# Mutating a minibinder against HSPB1-associated protein 1

The target is the JmjC domain of bovine HSPB1-associated protein 1.

Target sequence: WAYADYKYFVSLFEDKTDIFQDVIWSDFGFPGRNGQESTLWIGSLGAHTPCHLDTYGCNLVFQVQGRKRWHLFPPEDTPFLYPTRIPYEESSVFSKINVVNPDLKRFPQFRKARRHMVTLSPGQVLFVPRHWWHYVESIDPVTVSINSWIELEEDHQTRVEEAIT

Starting binder: EITIDAGDGDYTIDLSELKDNVYIFDFSEDDDDDDDDVSVKIKDVDGKLVAEFPGVSSLSVEDDKLVIKRRR

The predicted pose of the binder on its target:
């Protein structure tokens, strides 16, 4: 499983092998027992992921090429981010806020939120635990990152309960 | 507080020690040195240095631990 995922990622970037050597690809595989998943992200300038949190699991993000700017809000800011659930989406809670251009007339409590800004550059790894809000944007012409989603032992029961309901 | 187990070679960090906070792992080479030594700096979400390990070769996840392998 982990070896197949590693070979898959390497094959996608054969034309950019220098990037792989800089990121230490052979060590990012996760042979975990709890269903770790890895996702490749390729984005152009201005690509973004809407602000959301994960209800369980944590993310280990490996920046391979270009820079991504992360906007991070702690779990305590949840009341200020106007959370909403999307139908049929059990693993994520989305914010109604466009955090880069917030409508403070509609969402005045957002003024109380404490934004943390992290610019992730090649050779850096970011650990984002559950319940931390994140919005991610690409700020270079081509960006490549690999997200590994890791379910901890304490998350196992929560995932089973959500799958039953 | 992060607990680091140096054991017989590799550094390990239990992921449960990280689960409530954001951390940045910054890998860098010493450009002033011919040895190509790689270090990793662990910073919190505000950029404050929490730990630093010289002479590392890689980072991986094994079970519920981050494993920082040392250069041999």
């Amino acid at each position: 499983w982990a070896y197949a995922d590693y070979k898959y990622f390497v094959s996608l970037f054969e034309d950019k092998t220098d990037i792989f050597q800089d990121v230490i690809w052979s060590d990012f595989g996760f042979p975990g027992r709890n269903g770790q998943e890895s996702t490749l992200w390729i984005g152009s300038l201005g690509a973004h992921t809407p602000c959301h949190l994960d209800t369980y699991g944590c993310n280990l993000v490996f920046q391979v090429q270009g820079r991504k700017r992360w906007h991070l809000f702690p779990p305590e800011d949840t009341p200020f981010l106007y959370p909403t659930r999307i139908p049929y989406e059990e693993s994520s809670v989305f914010s109604k806020i466009n955090v880069v251009n917030p409508d403070l007339k509609r969402f005045p409590q957002f003024r109380k939120a404490r934004r943390h800004m992290v610019t992730l550059s090649p050779g850096q790894v970011l650990f984002v635990p559950r319940h931390w809000w994140h919005y991610v944007e690409s700020i270079d012409p081509v960006t490549v990152s690999i997200n590994s989603w890791i379910e901890l032992e304490e998350d196992h029961q929560t995932r089973v309960e959500e799958a039953i309901t | 507080e992060i607990t680091i187990d140096a054991g017989d070679g590799d550094y390990t960090i239990d992921l449960s020690e990280l689960k409530d906070n954001v951390y940045i792992f910054d890998f860098s080479e010493d450009d002033d040195d011919d040895d190509d030594d790689v270090s990793v700096k662990i910073k919190d979400v505000d950029g404050k240095l929490v730990a630093e390990f010289p002479g590392v070769s890689s980072l991986s996840v094994e079970d519920d631990k981050l494993v920082i392998k040392r250069r041999r």

All structures and mutation effects here come from computational prediction, not measurement.

1. The first variant changes the binder's E to G at position 1, G to N at 55 and S to A at 57, none of which steadily touches the target. Is predicted binding better or worse than for the starting design, our first baseline? Most likely neither. The new residues make no steady contact either, which probably explains the indifference. The baseline stays.

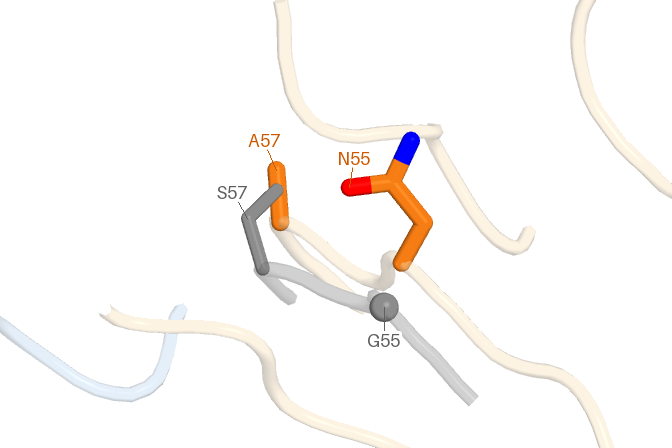
Close-up of S to A at 57 and G to N at 55, with old side chains gray and new ones orange; target residues, blue in these views, are too distant to appear here. These views use one predicted model apiece and draw its polar contacts as dashes; only those that persist from model to model count as bonds in the text.

2. Now take D to W at position 26, V to F at 45 and K to E at 69. The binder's D26, in strand 2, hydrogen-bonds to and rests against target Q124, its loop residue V45 lies on target H116 and W132, and K69 has no steady contact. Would ordering this variant give a better binder? No, a far worse one is predicted, and the baseline stands. No reliable bound arrangement emerges. Two bulky rings may crowd the interface, but no single mutation can be blamed.

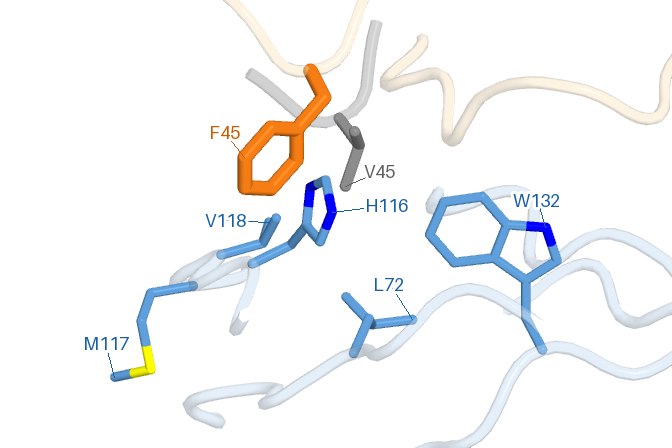
V to F at 45, with target L72, H116, M117, V118 and W132.

3. The binder's F25, in strand 2, pairs its backbone with target V125 and packs against that residue. True or false: F to V at position 25 should favor binding. False; it is predicted to disfavor binding and is dropped. The backbone hydrogen bond survives, but the packing disappears, and binder L15 trades target L152 for F127. Valine suits a strand, yet seems too small to replace the ring.

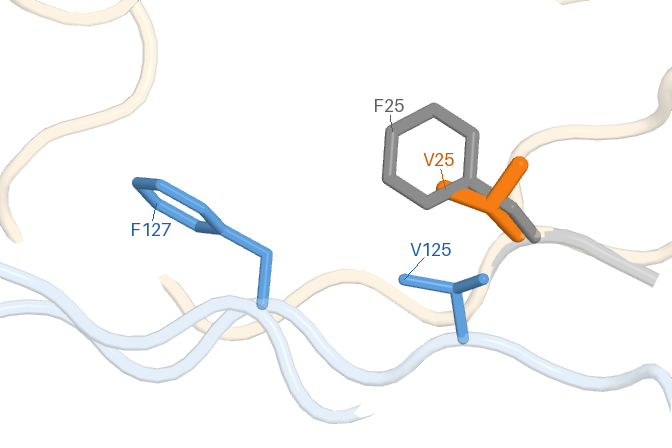
F to V at 25, with target V125 and F127.

4. Consider N to A at position 21, Y to I at 23 and D to E at 46. The binder's N21 grazes target F127, P129 and W132, its Y23 meets target F127 through both backbone and side chain, and its D46 hydrogen-bonds to target H116. True or false: this variant would boost predicted affinity. False; it goes down, so the baseline remains. Both hydrogen bonds persist, but I23 does not pack on target F127, and binder V45 loses target W132. Thinner cover on these aromatics may be responsible, though the mutations are not tested separately.

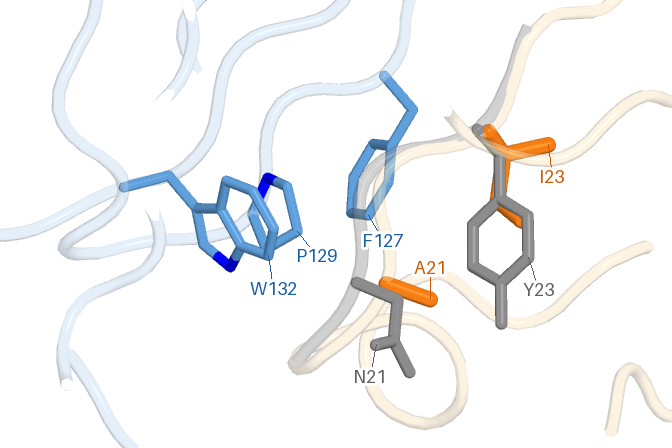
Y to I at 23 and N to A at 21, with target F127, P129 and W132.

5. The binder's L15, in helix 1, lies against target I150 and L152. Does L to F at position 15 improve, impair or maintain predicted binding? It likely maintains it, and leucine stays. Phenylalanine keeps both contacts and adds target F127. This hydrophobic patch apparently accepts a larger side chain without rewarding it.

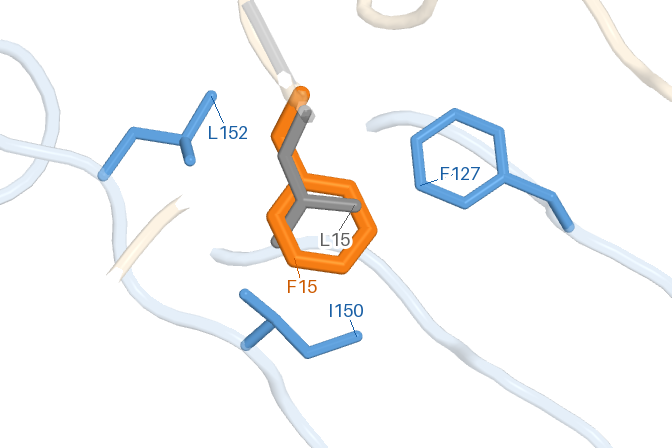
L to F at 15, with target F127, I150 and L152.

6. Return to the binder's F25, paired with and packed on target V125. Does F to T at position 25 impair binding? Yes, severely in the prediction, so F25 stays. Threonine keeps both interactions and adds a hydrogen bond to the backbone of target V125, but binder D20 loses its bond to target W132 and binder I24 shifts from target V118 to L120. As with valine, a small branched residue seems a poor substitute for the ring, and the polar hydroxyl may add to the cost.

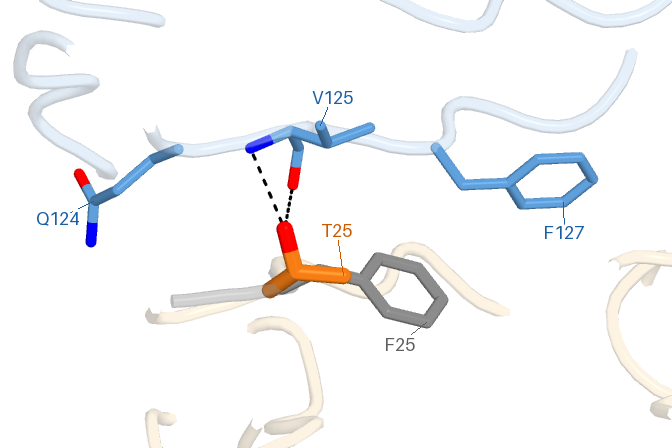
F to T at 25, with target Q124, V125 and F127.

7. The binder's K19, in helix 1, lies against target E154 and forms a salt bridge with it. Does binding get worse or better with K to M at position 19? Better, most likely, and this variant becomes the baseline. Methionine gives up the salt bridge and settles among target C58, F127, P129, R130 and L152. Binder V22 and I24 also reach target L126, although binder D20 loses its bond to target W132. Burying a flexible nonpolar chain in this largely hydrophobic pocket is probably worth more than the charge pair.

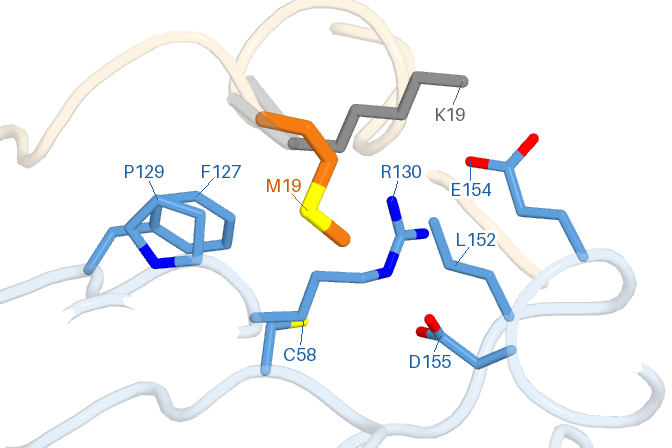
K to M at 19, with target C58, F127, P129, R130, L152, E154 and D155.

8. The binder's S16, also in helix 1, only brushes target L152. Would S to A at position 16 be a better binder to order? No, an equivalent one is predicted, and the baseline is unchanged. Alanine touches target L152 just as lightly. Binder V22, I24 and F27 gain packing on target P129, Q124 and V125 respectively, while binder F25 loses its packing on V125, with no evident net benefit.

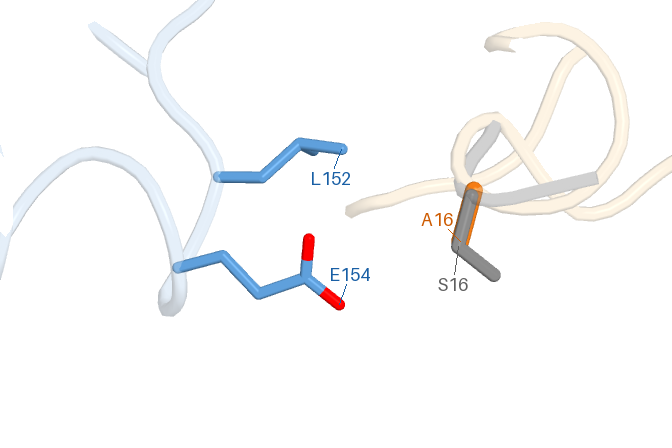
S to A at 16, with target L152 and E154.

9. Combine S to A at position 16 with E to K at 29 and R to Q at 71. The binder's S16 skims target L152, while E29, in strand 2, and the loop residue R71 have no steady contact. True or false: relative to the baseline, this should favor binding. True in the prediction, and all three mutations enter the new baseline. The packing gains seen with A16 alone recur, K29 lightly touches target D22, and Q71 stays clear. Since A16 alone is neutral, the benefit presumably needs at least one of the others. A positive charge near target D22 is a plausible but unproven contributor.

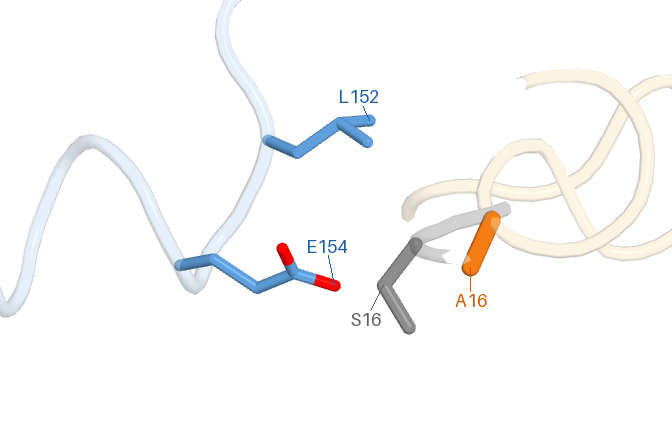
S to A at 16 in the combined variant, with target L152 and E154.

10. The binder's A51, in strand 4, has no steady target contact. True or false: A to S at position 51 would raise predicted affinity. False; it stays level, and alanine is retained. Serine makes no steady contact either, so its hydroxyl probably has nothing to offer the interface.

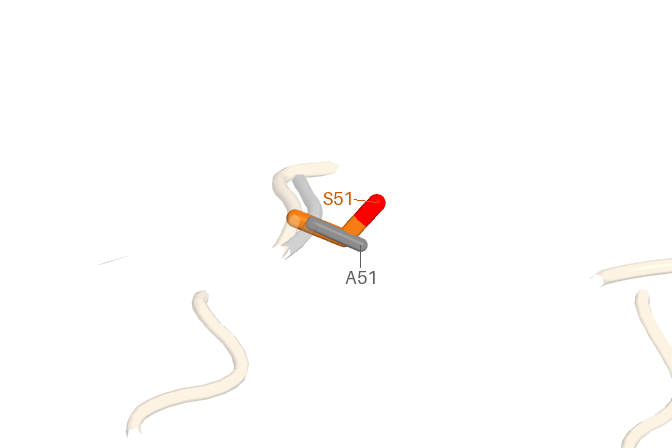
A to S at 51, with no target residue near enough to draw.

11. Next come M to F at position 19, D to P at 46 and K to H at 69. The binder's M19 occupies the pocket around target F127 and P129, its D46 hydrogen-bonds to target H116, and K69 has no steady partner. Will the variant improve, impair or maintain binding? It likely impairs it greatly and is discarded. The model finds no trustworthy placement for the binder. A rigid ring may not fit the pocket, and proline removes a hydrogen-bonding side chain while constraining the loop, but these possibilities cannot be separated.

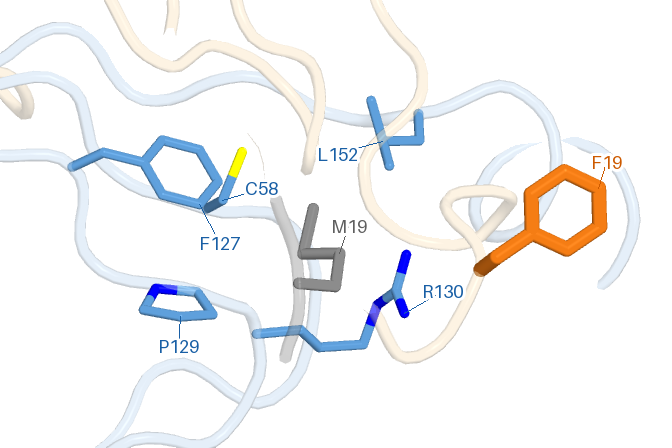
M to F at 19, laid onto the earlier design's pose, with target C58, F127, P129, R130 and L152.

12. Try V to L at position 45, D to E at 64 and L to A at 66. In the baseline, binder V45 rests on target H116, D64 on target L152, and L66, in strand 6, on target L60. Does this impair binding? No; predicted binding is left intact, and the baseline holds. Binder L45 adds target W132, while E64 hydrogen-bonds to the backbone of target E153 but brings two negative charges close together. Binder A66 loses target L60. Gains and losses may simply cancel.

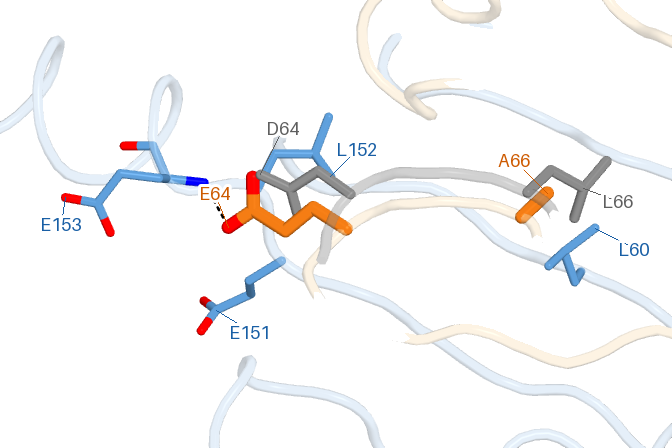
D to E at 64 and L to A at 66, with target L60, E151, L152 and E153.

13. Consider M to Q at position 19, F to E at 25 and L to F at 66. The binder's M19 sits in its pocket by target F127, F25 pairs with the backbone of target V125, and L66 touches target L60. Is binding better or worse? Much worse, most likely, so none is kept. The binder shifts, and Q19 only grazes the pocket, though E25 keeps the backbone bond and F66 still meets target L60. Putting polar groups in two hydrophobic positions is a likely cause, consistent with the earlier results at 19 and 25, but their shares are unknown.

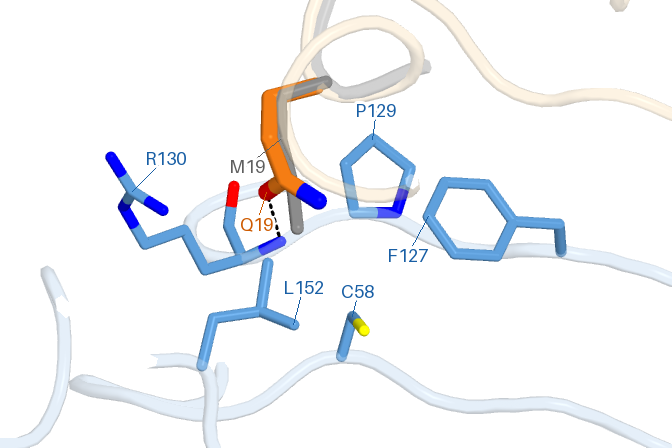
M to Q at 19, with target C58, F127, P129, R130 and L152.

14. The binder's K69, in strand 6, does not steadily touch the target. Would ordering K to R at position 69 give a better binder? No, the prediction is for an equivalent one, and lysine stays. Arginine preserves the charge and likewise finds no lasting partner. Binder I24 loses its packing on target Q124 at little apparent cost.

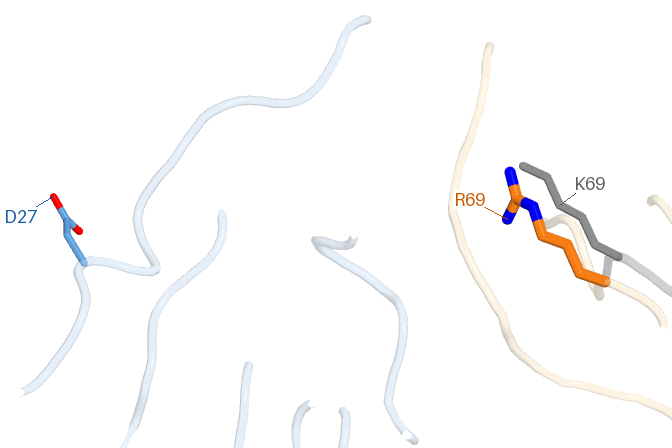
K to R at 69, with target D27.

15. Take L to M at position 15, Y to I at 23 and I to W at 24. The binder's L15 contacts target F127 and L152, its Y23 pairs with and packs on target F127, and its I24 lies across target V118, Q124 and L126. True or false: this variant should favor binding. False; it is predicted to disfavor binding strongly, and the baseline stands. Binder I23 and W24 keep the same partners, while M15 exchanges target F127 for I150. Nearby, binder M19 loses target P129 and binder V22 loses target L72 and L126. Tryptophan may push its neighbors away, and I23 has now appeared in two weaker variants, but neither is isolated.

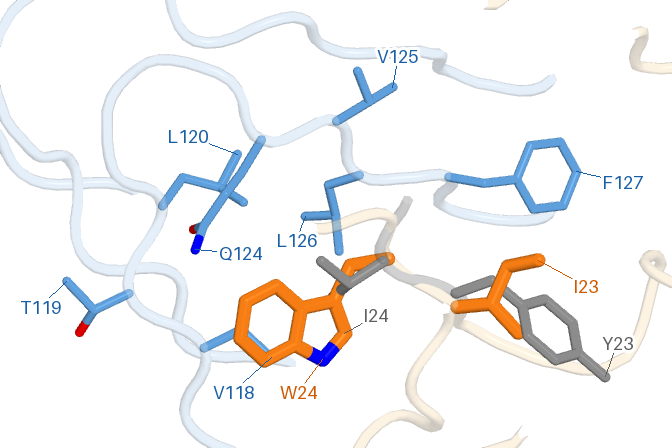
I to W at 24 and Y to I at 23, with target V118, T119, L120, Q124, V125, L126 and F127.

16. The binder's L18, in helix 1, rests against target F127. True or false: L to E at position 18 would boost predicted affinity. False; it falls, so leucine remains. Glutamate makes no steady contact, and binder M19 loses target C58. A new backbone bond between binder S57 and target I24 does not compensate. A carboxylate is probably a poor partner for the nonpolar ring of target F127.

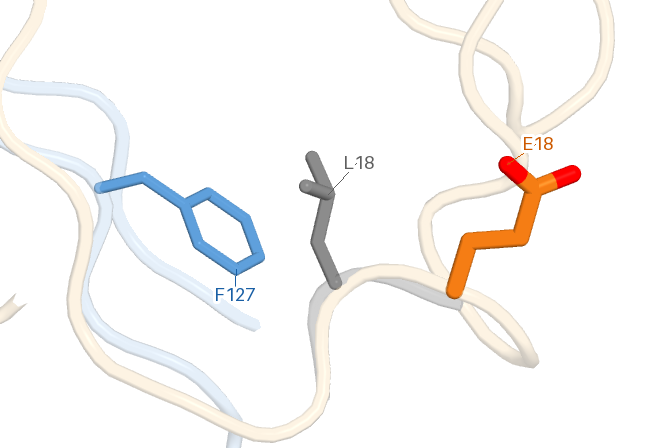
L to E at 18, with target F127.

The best design overall is variant 9, which has a confidently modelled interface and is predicted to bind better than the start. It carries S to A at position 16, K to M at 19, E to K at 29 and R to Q at 71.

Final binder: EITIDAGDGDYTIDLAELMDNVYIFDFSKDDDDDDDDVSVKIKDVDGKLVAEFPGVSSLSVEDDKLVIKRQR

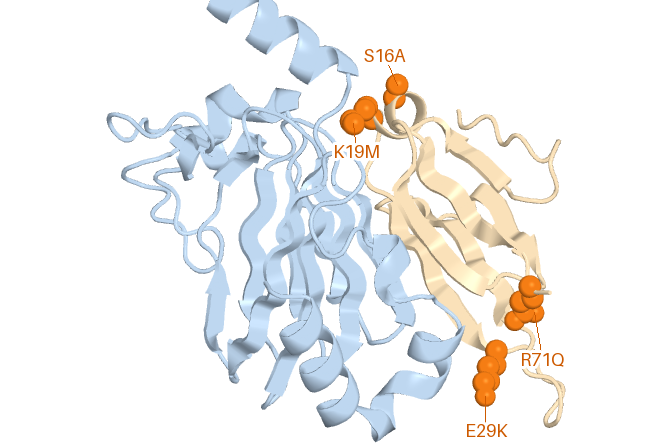
The whole final complex, with the target pale blue, the binder pale orange and side chains that differ from the start as orange spheres.

For this target, the predictions favor a paired strand flanked by hydrophobic packing. The backbones of binder Y23, F25 and F27 bond to target F127, V125 and G123. Position 25 prefers phenylalanine to valine or threonine, even though its ring does not pack steadily on the target in the final model, so it may partly support the binder's own fold. Binder V22 and I24 cover the surface around target L126, while V45 and D46 engage target H116.

On the helix, the predictions favor nonpolar side chains around target F127 and L152: leucine or phenylalanine at 15, leucine at 18 and, most clearly, methionine at 19. They argue against charge at 18 or 19 and small or polar residues at 25. Isoleucine at 23, added bulk at 24, 26 or 45 in the form of aromatic rings, phenylalanine or glutamine at 19, and proline at 46 are also suspect, though each is tested only alongside other mutations. Positions 1, 51, 55, 57 and 69, which lack steady target contact, appear to tolerate modest changes.